Side-chain preferences of an antibody Fv modelled against RBM33

Target, a segment of RBM33 (UniProt Q96EV2): CVVSVEGLSSSTTDAQLKSLLMSVGPIQSLQMLPQQRKAIAKFKEPAHALAFQQKFHRHMIDLSHINVALIVE

Starting Fv: VH: QVQLVQSGGGLVQPGGSLRLSCAASGFTFRSYSMHWVRQAPGKGLEWVSGISGSGDNTHYADSVKGRFTISRDNSKNTVNLQMNSLRAEDTAVYYCARGPHWSSGYFDYWGQGTLVTVSS VL: DVVMTQSPLSLPVTLGQPASISCRSSQSLEHSSGETYLDWYVQKPGQSPQLLIYLGSNRASGVPDRISGSGSGTDFTLRISRVEAEDVGVYYCMQALQTPYTFGQGTKLEIK

The predicted pose of the binder on its target:
Amino acid sequence: CVVSVEGLSSSTTDAQLKSLLMSVGPIQSLQMLPQQRKAIAKFKEPAHALAFQQKFHRHMIDLSHINVALIVE
Amino acid sequence: QVQLVQSGGGLVQPGGSLRLSCAASGFTFRSYSMHWVRQAPGKGLEWVSGISGSGDNTHYADSVKGRFTISRDNSKNTVNLQMNSLRAEDTAVYYCARGPHWSSGYFDYWGQGTLVTVSS
Amino acid sequence: DVVMTQSPLSLPVTLGQPASISCRSSQSLEHSSGETYLDWYVQKPGQSPQLLIYLGSNRASGVPDRISGSGSGTDFTLRISRVEAEDVGVYYCMQALQTPYTFGQGTKLEIK
């Protein structure tokens, strides 16, 4: 249910990223780690985490290709 | 009213340097990527460089890597192109252009263009 | 680099007639997000380029309905259903799938 999103621009806000995550499915939590250009998000459903990774891995936001990885818990 | 107003440019000898500037108004500058696109006389368009809204990421065409540096000052709403080691093939009109945050490409506003002539 | 190839390079058209410009990419411009990274610009005589079509088929603000973009994968078309005098200019496609962004060679549309 957990994804990491790396390569985020420092101009990407938590509200903006939350909106992108929610376009795939409901989320349980979002933790922004801006100094690492990273965020950790938990979806309510594991299938949505996989779908988000498949859809948005290497998507370009603000001239940065983001890296979306599934986190094993 | 989104505006991109360019300055700099001119005539320079091969090996010389110039700095181009593009001043933005009418939008939240830090929320958009900025790009330089050039057009040699009688030729097509060539993307030269781009910089992310925050300035965290820069990209260059291979033809200018190591010679040109893109930068921005979000407090002054300017994007700049420092051009060093200029060559005759760098002669072109240089345009600044605005790109989106949430996607790639589609330059919706362009500056008026600035001519750079590199000639001995 | 992604190579963009336009045809024709010169397009004389009679006023009121349709025009079509083809653009082909050396690799697919589709992304798994559903976006198509193909834009169209026009550069009218003496002017800066202006955006016509973005992300494959979306009209930029102020672009009339008679101008449309279509295609997918590697093959894209810009259509002008009825050419008007104001359409004179050079039309460029651009891929934005990856940097460096690359343009086609341009298509010069003229009234004959």
């Amino acid at each position: 249910c957990v994804v990491s999103v790396e390569g985020l621009s420092s101009s990407t806000t938590d509200a903006q990223l939350k909106s992108l995550l929610m376009s795939v499915g409901p989320i349980q939590s979002l933790q922004m780690l801006p100094q690492q250009r990273k965020a950790i998000a938990k979806f309510k459903e594991p299938a949505h985490a996989l779908a988000f990774q498949q859809k948005f891995h290497r998507h370009m936001i603000d001239l940065s290709h983001i890296n979306v990885a599934l986190i094993v818990e | 009213q989104v505006q991109l107003v360019q300055s700099g440019g001119g005539l320079v000898q091969p090996g010389g340097s110039l700095r181009l500037s593009c001043a933005a108004s009418g939008f939240t500058f830090r929320s958009y990527s900025m790009h330089w696109v050039r057009q040699a006389p009688g030729k097509g368009l060539e993307w030269v460089s781009g910089i992310s809204g925050s300035g965290d990421n820069t990209h260059y065409a291979d033809s200018v890597k190591g010679r040109f540096t893109i930068s921005r000052d979000n407090s002054k709403n300017t994007v700049n192109l420092q051009m060093n080691s200029l060559r005759a093939e760098d002669t072109a009109v240089y345009y600044c252009a605005r790109g989106p945050h949430w996607s790639s490409g589609y330059f919706d506003y362009w500056g008026q263009g600035t001519l750079v002539t590199v000639s001995s | 680099d992604v190579v963009m190839t336009q045809s024709p390079l010169s397009l004389p058209v009679t006023l009121g007639q349709p025009a079509s410009i083809s653009c082909r990419s050396s690799q697919s411009l589709e992304h798994s997000s559903g976006e198509t990274y193909l834009d169209w610009y026009v550069q009218k005589p003496g002017q800066s380029p202006q955006l016509l079509i973005y992300l494959g088929s979306n009209r930029a603000s102020g672009v009339p309905d008679r101008i449309s973009g279509s295609g997918s994968g590697t093959d894209f078309t810009l259509r002008i259903s009825r050419v008007e005098a104001e359409d004179v200019g050079v039309y460029y496609c651009m891929q934005a799938l990856q940097t460096p962004y690359t343009f086609g060679q341009g298509t010069k549309l003229e009234i004959k």

Binder residues are labelled HC or LC for the heavy or light chain, and residues without a chain label belong to the target. Numbering runs sequentially along each chain and follows no antibody scheme. All structures here are computed models, and every effect on binding is a prediction from scoring them, with nothing measured.

The site centres on the target stretch from Gln54 to His65, together with the Leu8 to Thr12 loop, Gln16 and Arg37. In the starting model, CDR-H1 and CDR-H2 gather around Asp62 and Leu63, CDR-H3 lies along His59 to Asp62, and the light chain meets the helix at Gln54 to Phe56. Each trial makes one mutation in the reference, the best design up to that point.

Trial 1 makes HC Ser33Ile in CDR-H1, where the serine rests against Leu63. The variant scores level with the reference and is set aside. Isoleucine reaches Asp62 as well, and HC Asn57 gains contacts with Leu63 and Ser64, but HC His35 and HC His59 no longer pack against Leu63. The gains and losses may cancel.

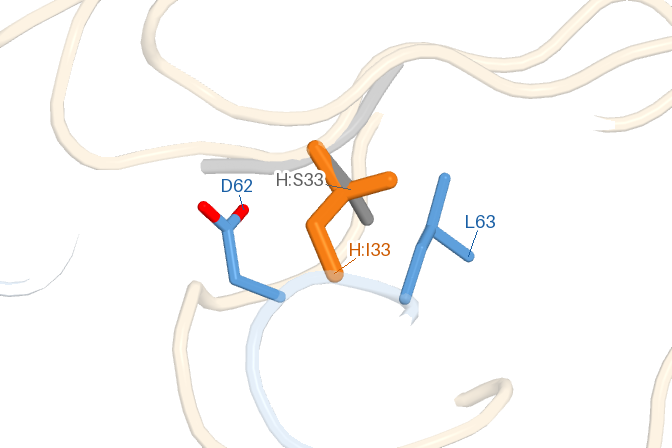
HC Ser33Ile near Asp62 and Leu63, with the old binder overlaid on the new pose, the old side chain gray, the new one orange and target residues blue. Here and below, any dashes link polar atoms that lie close in one sampled model; a bond that most other predictions lack is treated as absent in the text.

In trial 2, HC Ser104Gln lengthens a CDR-H3 side chain that sits against Met60. It underperforms in silico. The complex cannot be modelled with confidence, so crowding near Met60 is only a possible explanation.

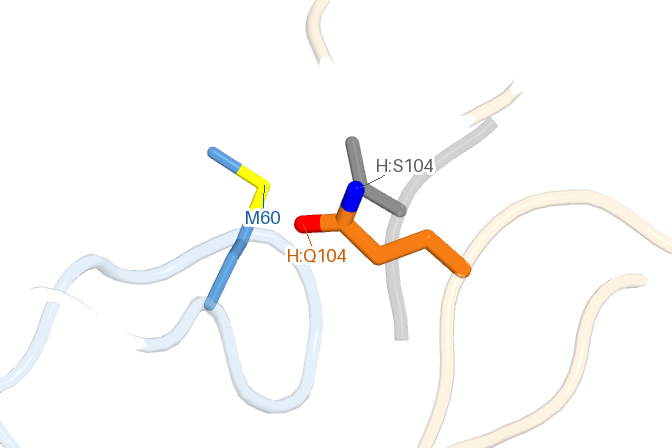
HC Ser104Gln with target Met60.

Trial 3 returns to the serine beside Leu63 with HC Ser33Val. The result is on a par with the reference, which stays. Valine touches both Asp62 and Leu63, and CDR-H2 gains hydrogen bonds to Ser11 and a salt bridge from HC Asp56 to Arg37. These may be offset by the loss of HC His35 packing against Leu63 and of light-chain hydrogen bonds to Lys55.

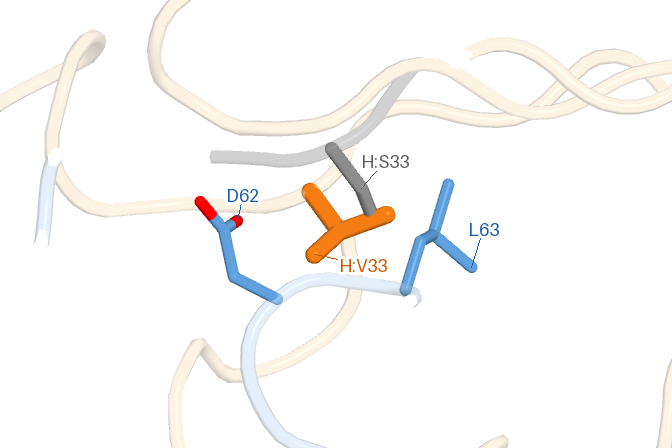
HC Ser33Val with target Asp62 and Leu63.

Trial 4, HC Ser33Thr, adds a methyl group to the same Leu63 contact. It scores slightly above the reference and replaces it. Threonine packs against Asp62 and Leu63 with no loss elsewhere. Since isoleucine and valine also reach Asp62, the small advantage probably comes from doing so without disturbing neighbours such as HC His35, perhaps helped by the retained hydroxyl.

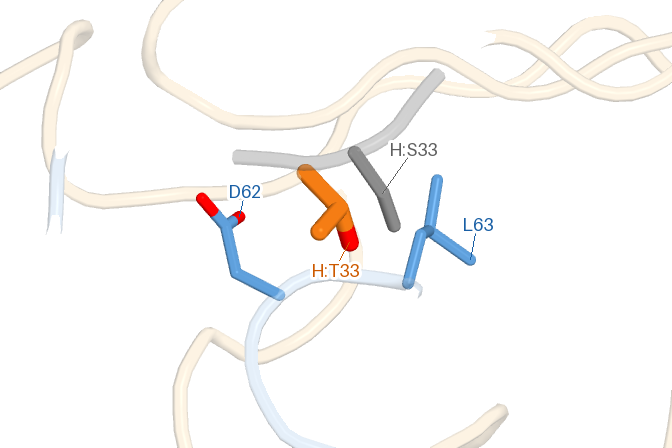
HC Ser33Thr with target Asp62 and Leu63.

Trial 5 introduces HC His101Tyr in CDR-H3. The histidine lies against Ser11, Thr12, Ile61 and Asp62, hydrogen-bonds to Thr12 and shares a backbone hydrogen bond with Asp62. The variant outperforms the reference in silico and is carried forward. Tyrosine keeps the Ile61 and Asp62 contacts while hydrogen-bonding to Ser11 and to both the side chain and backbone of Thr12. A longer aromatic side chain with a hydroxyl tip seems to suit this polar loop, enough to outweigh lost contacts from HC Asn57 to Arg37 and from LC His31 to Arg58.

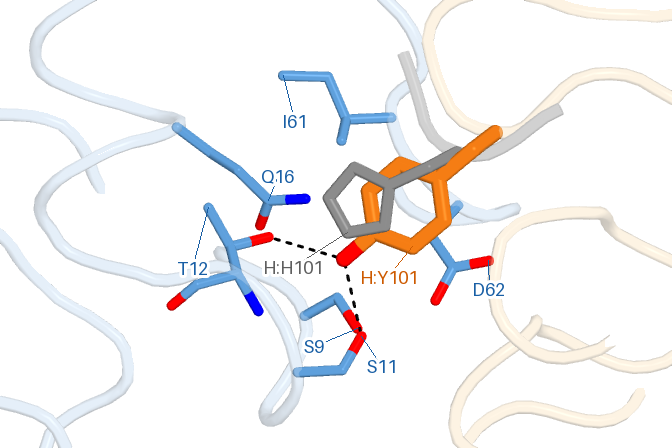
HC His101Tyr among target Ser9, Ser11, Thr12, Gln16, Ile61 and Asp62.

In trial 6, HC Ser104Asp puts a carboxylate where serine meets Met60. The design scores far below the reference. As with glutamine, no reliable pose emerges. Both replacements are larger than serine, and aspartate may pay a further price for shedding water from its charge beside a nonpolar methionine.

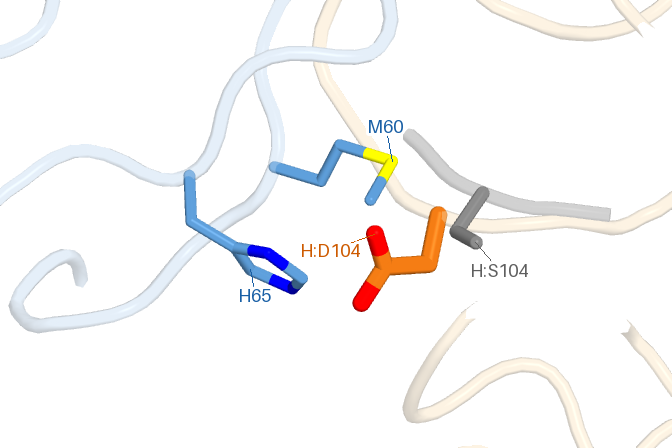
HC Ser104Asp with target Met60 and His65.

Trial 7, HC Asn57Ala, trims a CDR-H2 residue that now only grazes Arg37, Asp62, Leu63 and Ser64. It scores about even with the reference and is not kept. Alanine remains at the fringe of the interface, while HC Trp102 picks up Leu20 and LC His31 picks up Lys55. The asparagine amide appears to contribute little.

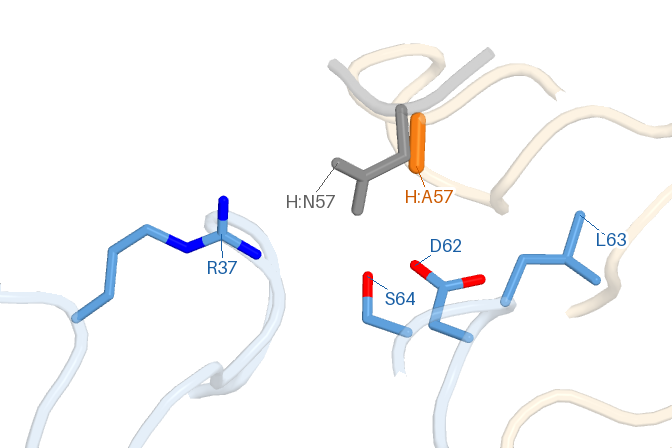
HC Asn57Ala with target Arg37, Asp62, Leu63 and Ser64.

Trial 8 replaces that loosely engaged asparagine through HC Asn57His. The variant roughly ties with the reference, so asparagine remains. Histidine hydrogen-bonds to Arg37 and leans on Ser64, and HC Asp56 forms a salt bridge with Arg37. The contacts do not explain why these additions bring no benefit.

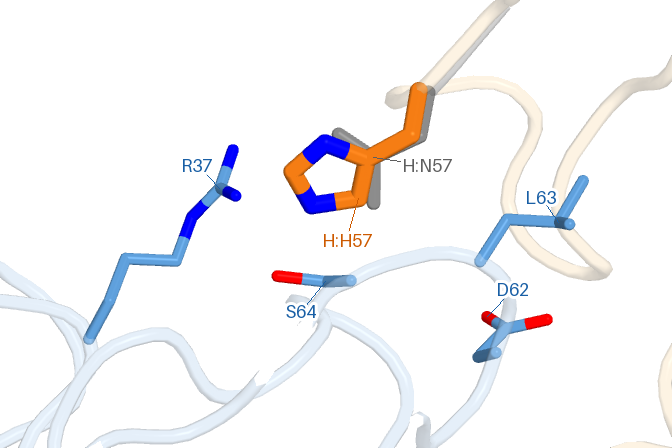
HC Asn57His with target Arg37, Asp62, Leu63 and Ser64.

Trial 9 makes LC Tyr37Lys, replacing a tyrosine that hydrogen-bonds to target His59. This mutation scores below the reference. Lysine scarcely reaches that histidine, and the LC Leu97 backbone loses its bond to His65, although contacts with Leu20 and Arg58 appear elsewhere. A flexible, charged chain is probably a poor substitute for a rigid ring here.

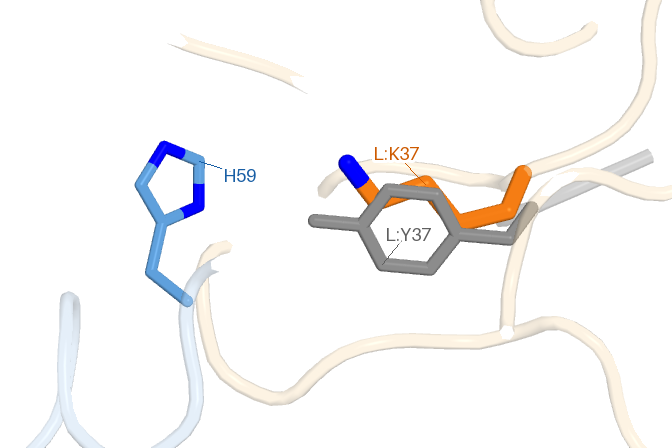
LC Tyr37Lys with target His59.

In trial 10, HC Asn57Asp changes the amide that brushes Arg37 and Asp62 to Ser64 into a carboxylate of similar shape. It outperforms in silico and becomes the reference. The aspartate forms a salt bridge with Arg37, HC Asp56 packs against the same arginine, and HC Ser54 gains a hydrogen bond to Asp62. Because alanine and histidine make no appreciable difference, the likely cause is a negative charge at this particular position opposite Arg37.

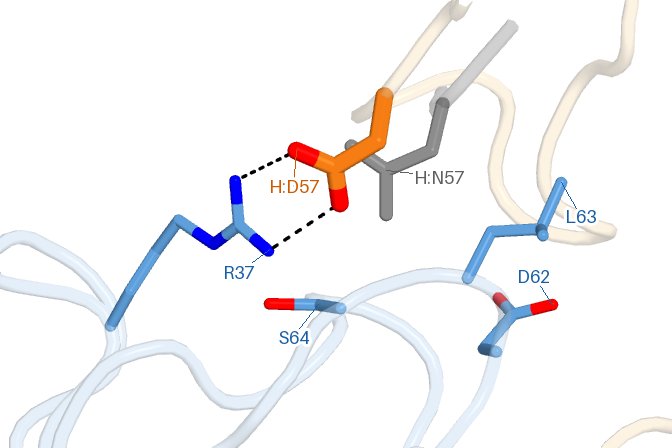
HC Asn57Asp with target Arg37, Asp62, Leu63 and Ser64.

Trial 11 tests LC Tyr37Gln, at a tyrosine that makes only glancing contact with target His59 and Met60 in the current reference. The variant underperforms in silico. Glutamine finds no lasting partner on the target, the newly gained contacts of HC Ser54 and HC Asp56 disappear, and LC His31 moves its hydrogen bond from the backbone of target His57 to that of Arg58. Taken with the lysine result, this suggests that the ring supports the surrounding interface even when its direct contact is slight.

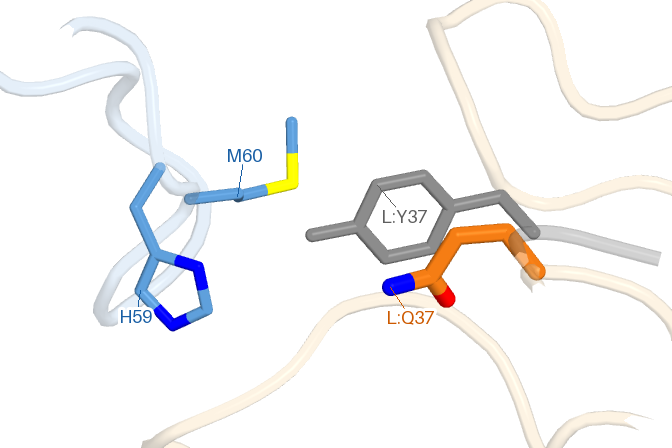
LC Tyr37Gln with target His59 and Met60.

Trial 12, HC Ser52Asp, alters a CDR-H2 serine lying against Asp62. It falls far below the reference in silico. There is no trustworthy pose from which to read new contacts, but repulsion between two adjacent carboxylates is a plausible cause.

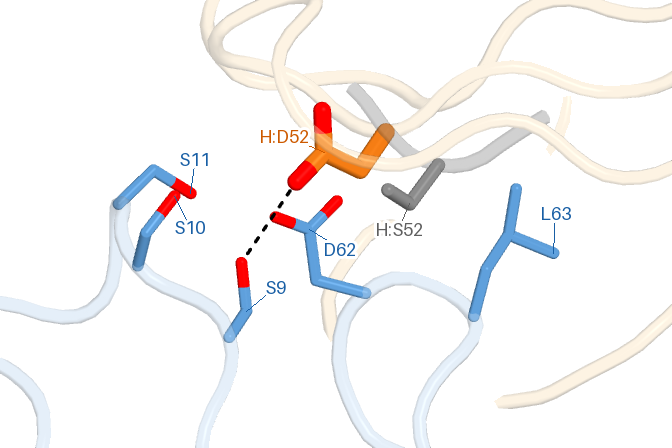
HC Ser52Asp with target Ser9, Ser10, Ser11, Asp62 and Leu63.

In trial 13, HC Asp56Gln replaces a CDR-H2 residue that touches Arg37 and hydrogen-bonds to the side chain and backbone of Ser10. The two designs score much alike, and the reference is retained. Glutamine preserves the bonding to Ser10 and also packs against it, while the bonds from HC Ser54 to Asp62 and from LC Leu97 to His65 lapse. Hydrogen bonding seems to matter more than charge here, at least with HC Asp57 next door.

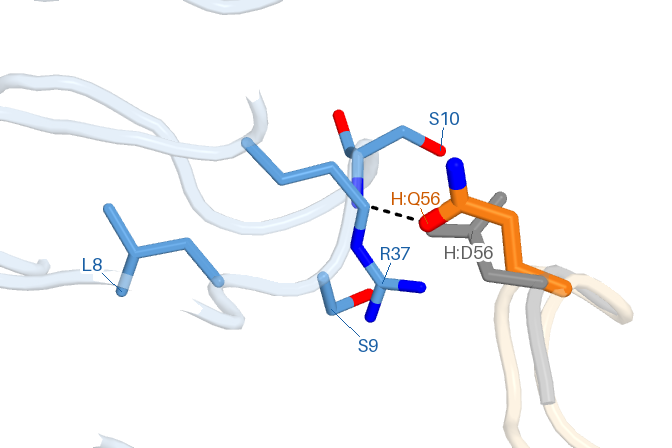
HC Asp56Gln with target Leu8, Ser9, Ser10 and Arg37.

Trial 14 makes HC Tyr101Lys, where the tyrosine now hydrogen-bonds to Ser9, Ser11 and Thr12 and packs against Ile61 and Asp62. Lysine scores below the reference. It still engages Ser11 and Asp62 but gives up Ser9, Thr12 and Ile61, and losses elsewhere include the backbone bond from HC Trp102 to target His59. Histidine and tyrosine both span Thr12 and Ile61, which suggests that a ring helps to bridge the two target segments.

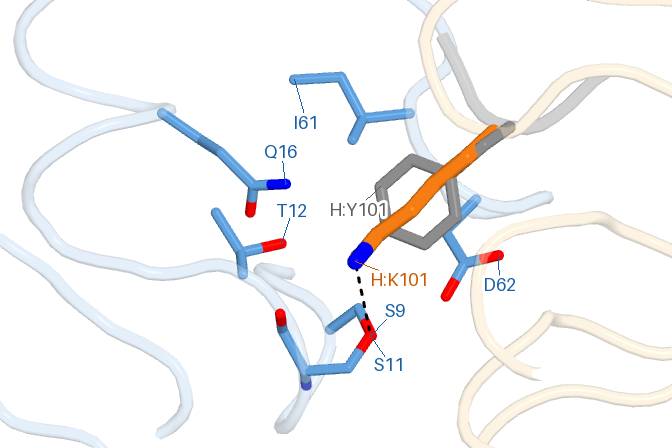
HC Tyr101Lys among target Ser9, Ser11, Thr12, Gln16, Ile61 and Asp62.

The best design overall carries HC Ser33Thr/Asn57Asp/His101Tyr with an unchanged light chain. It scores far above the starting Fv, and its interface is predicted with moderate confidence.

Final Fv: VH: QVQLVQSGGGLVQPGGSLRLSCAASGFTFRSYTMHWVRQAPGKGLEWVSGISGSGDDTHYADSVKGRFTISRDNSKNTVNLQMNSLRAEDTAVYYCARGPYWSSGYFDYWGQGTLVTVSS VL: DVVMTQSPLSLPVTLGQPASISCRSSQSLEHSSGETYLDWYVQKPGQSPQLLIYLGSNRASGVPDRISGSGSGTDFTLRISRVEAEDVGVYYCMQALQTPYTFGQGTKLEIK

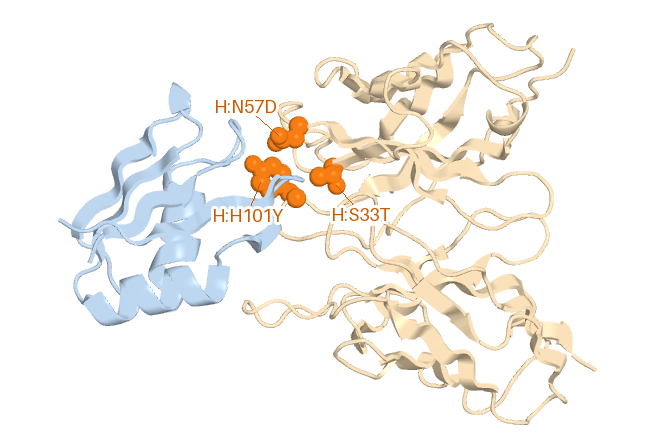
The whole final complex, with the target pale blue, the binder pale orange and the HC Ser33Thr/Asn57Asp/His101Tyr side chains as orange spheres.

Against this target, the predictions favor a binder that surrounds Asp62 and Leu63 while reaching both the Ser9 to Thr12 loop and Arg37. The clearest preferences are tyrosine at HC 101, combining ring packing with hydrogen bonds, and aspartate at HC 57, pairing with Arg37. Threonine has a slight edge at HC 33, and HC 56 accepts either aspartate or glutamine as a partner for Ser10. HC His35, Gly53, Ser54, His59 and Trp102, along with LC His31, Ser32, Ser33 and Leu97, also carry the modelled interface, though their preferences are untested.

The predictions also favor keeping small, neutral serines at HC 52 and HC 104 and the aromatic tyrosine at LC 37. They weigh against glutamine at HC 104, lysine at HC 101, and either residue at LC 37. Above all, negative charge needs the appropriate neighbour: aspartate is favored facing Arg37, but strongly disfavored at HC 52 beside Asp62 and at HC 104 beside Met60.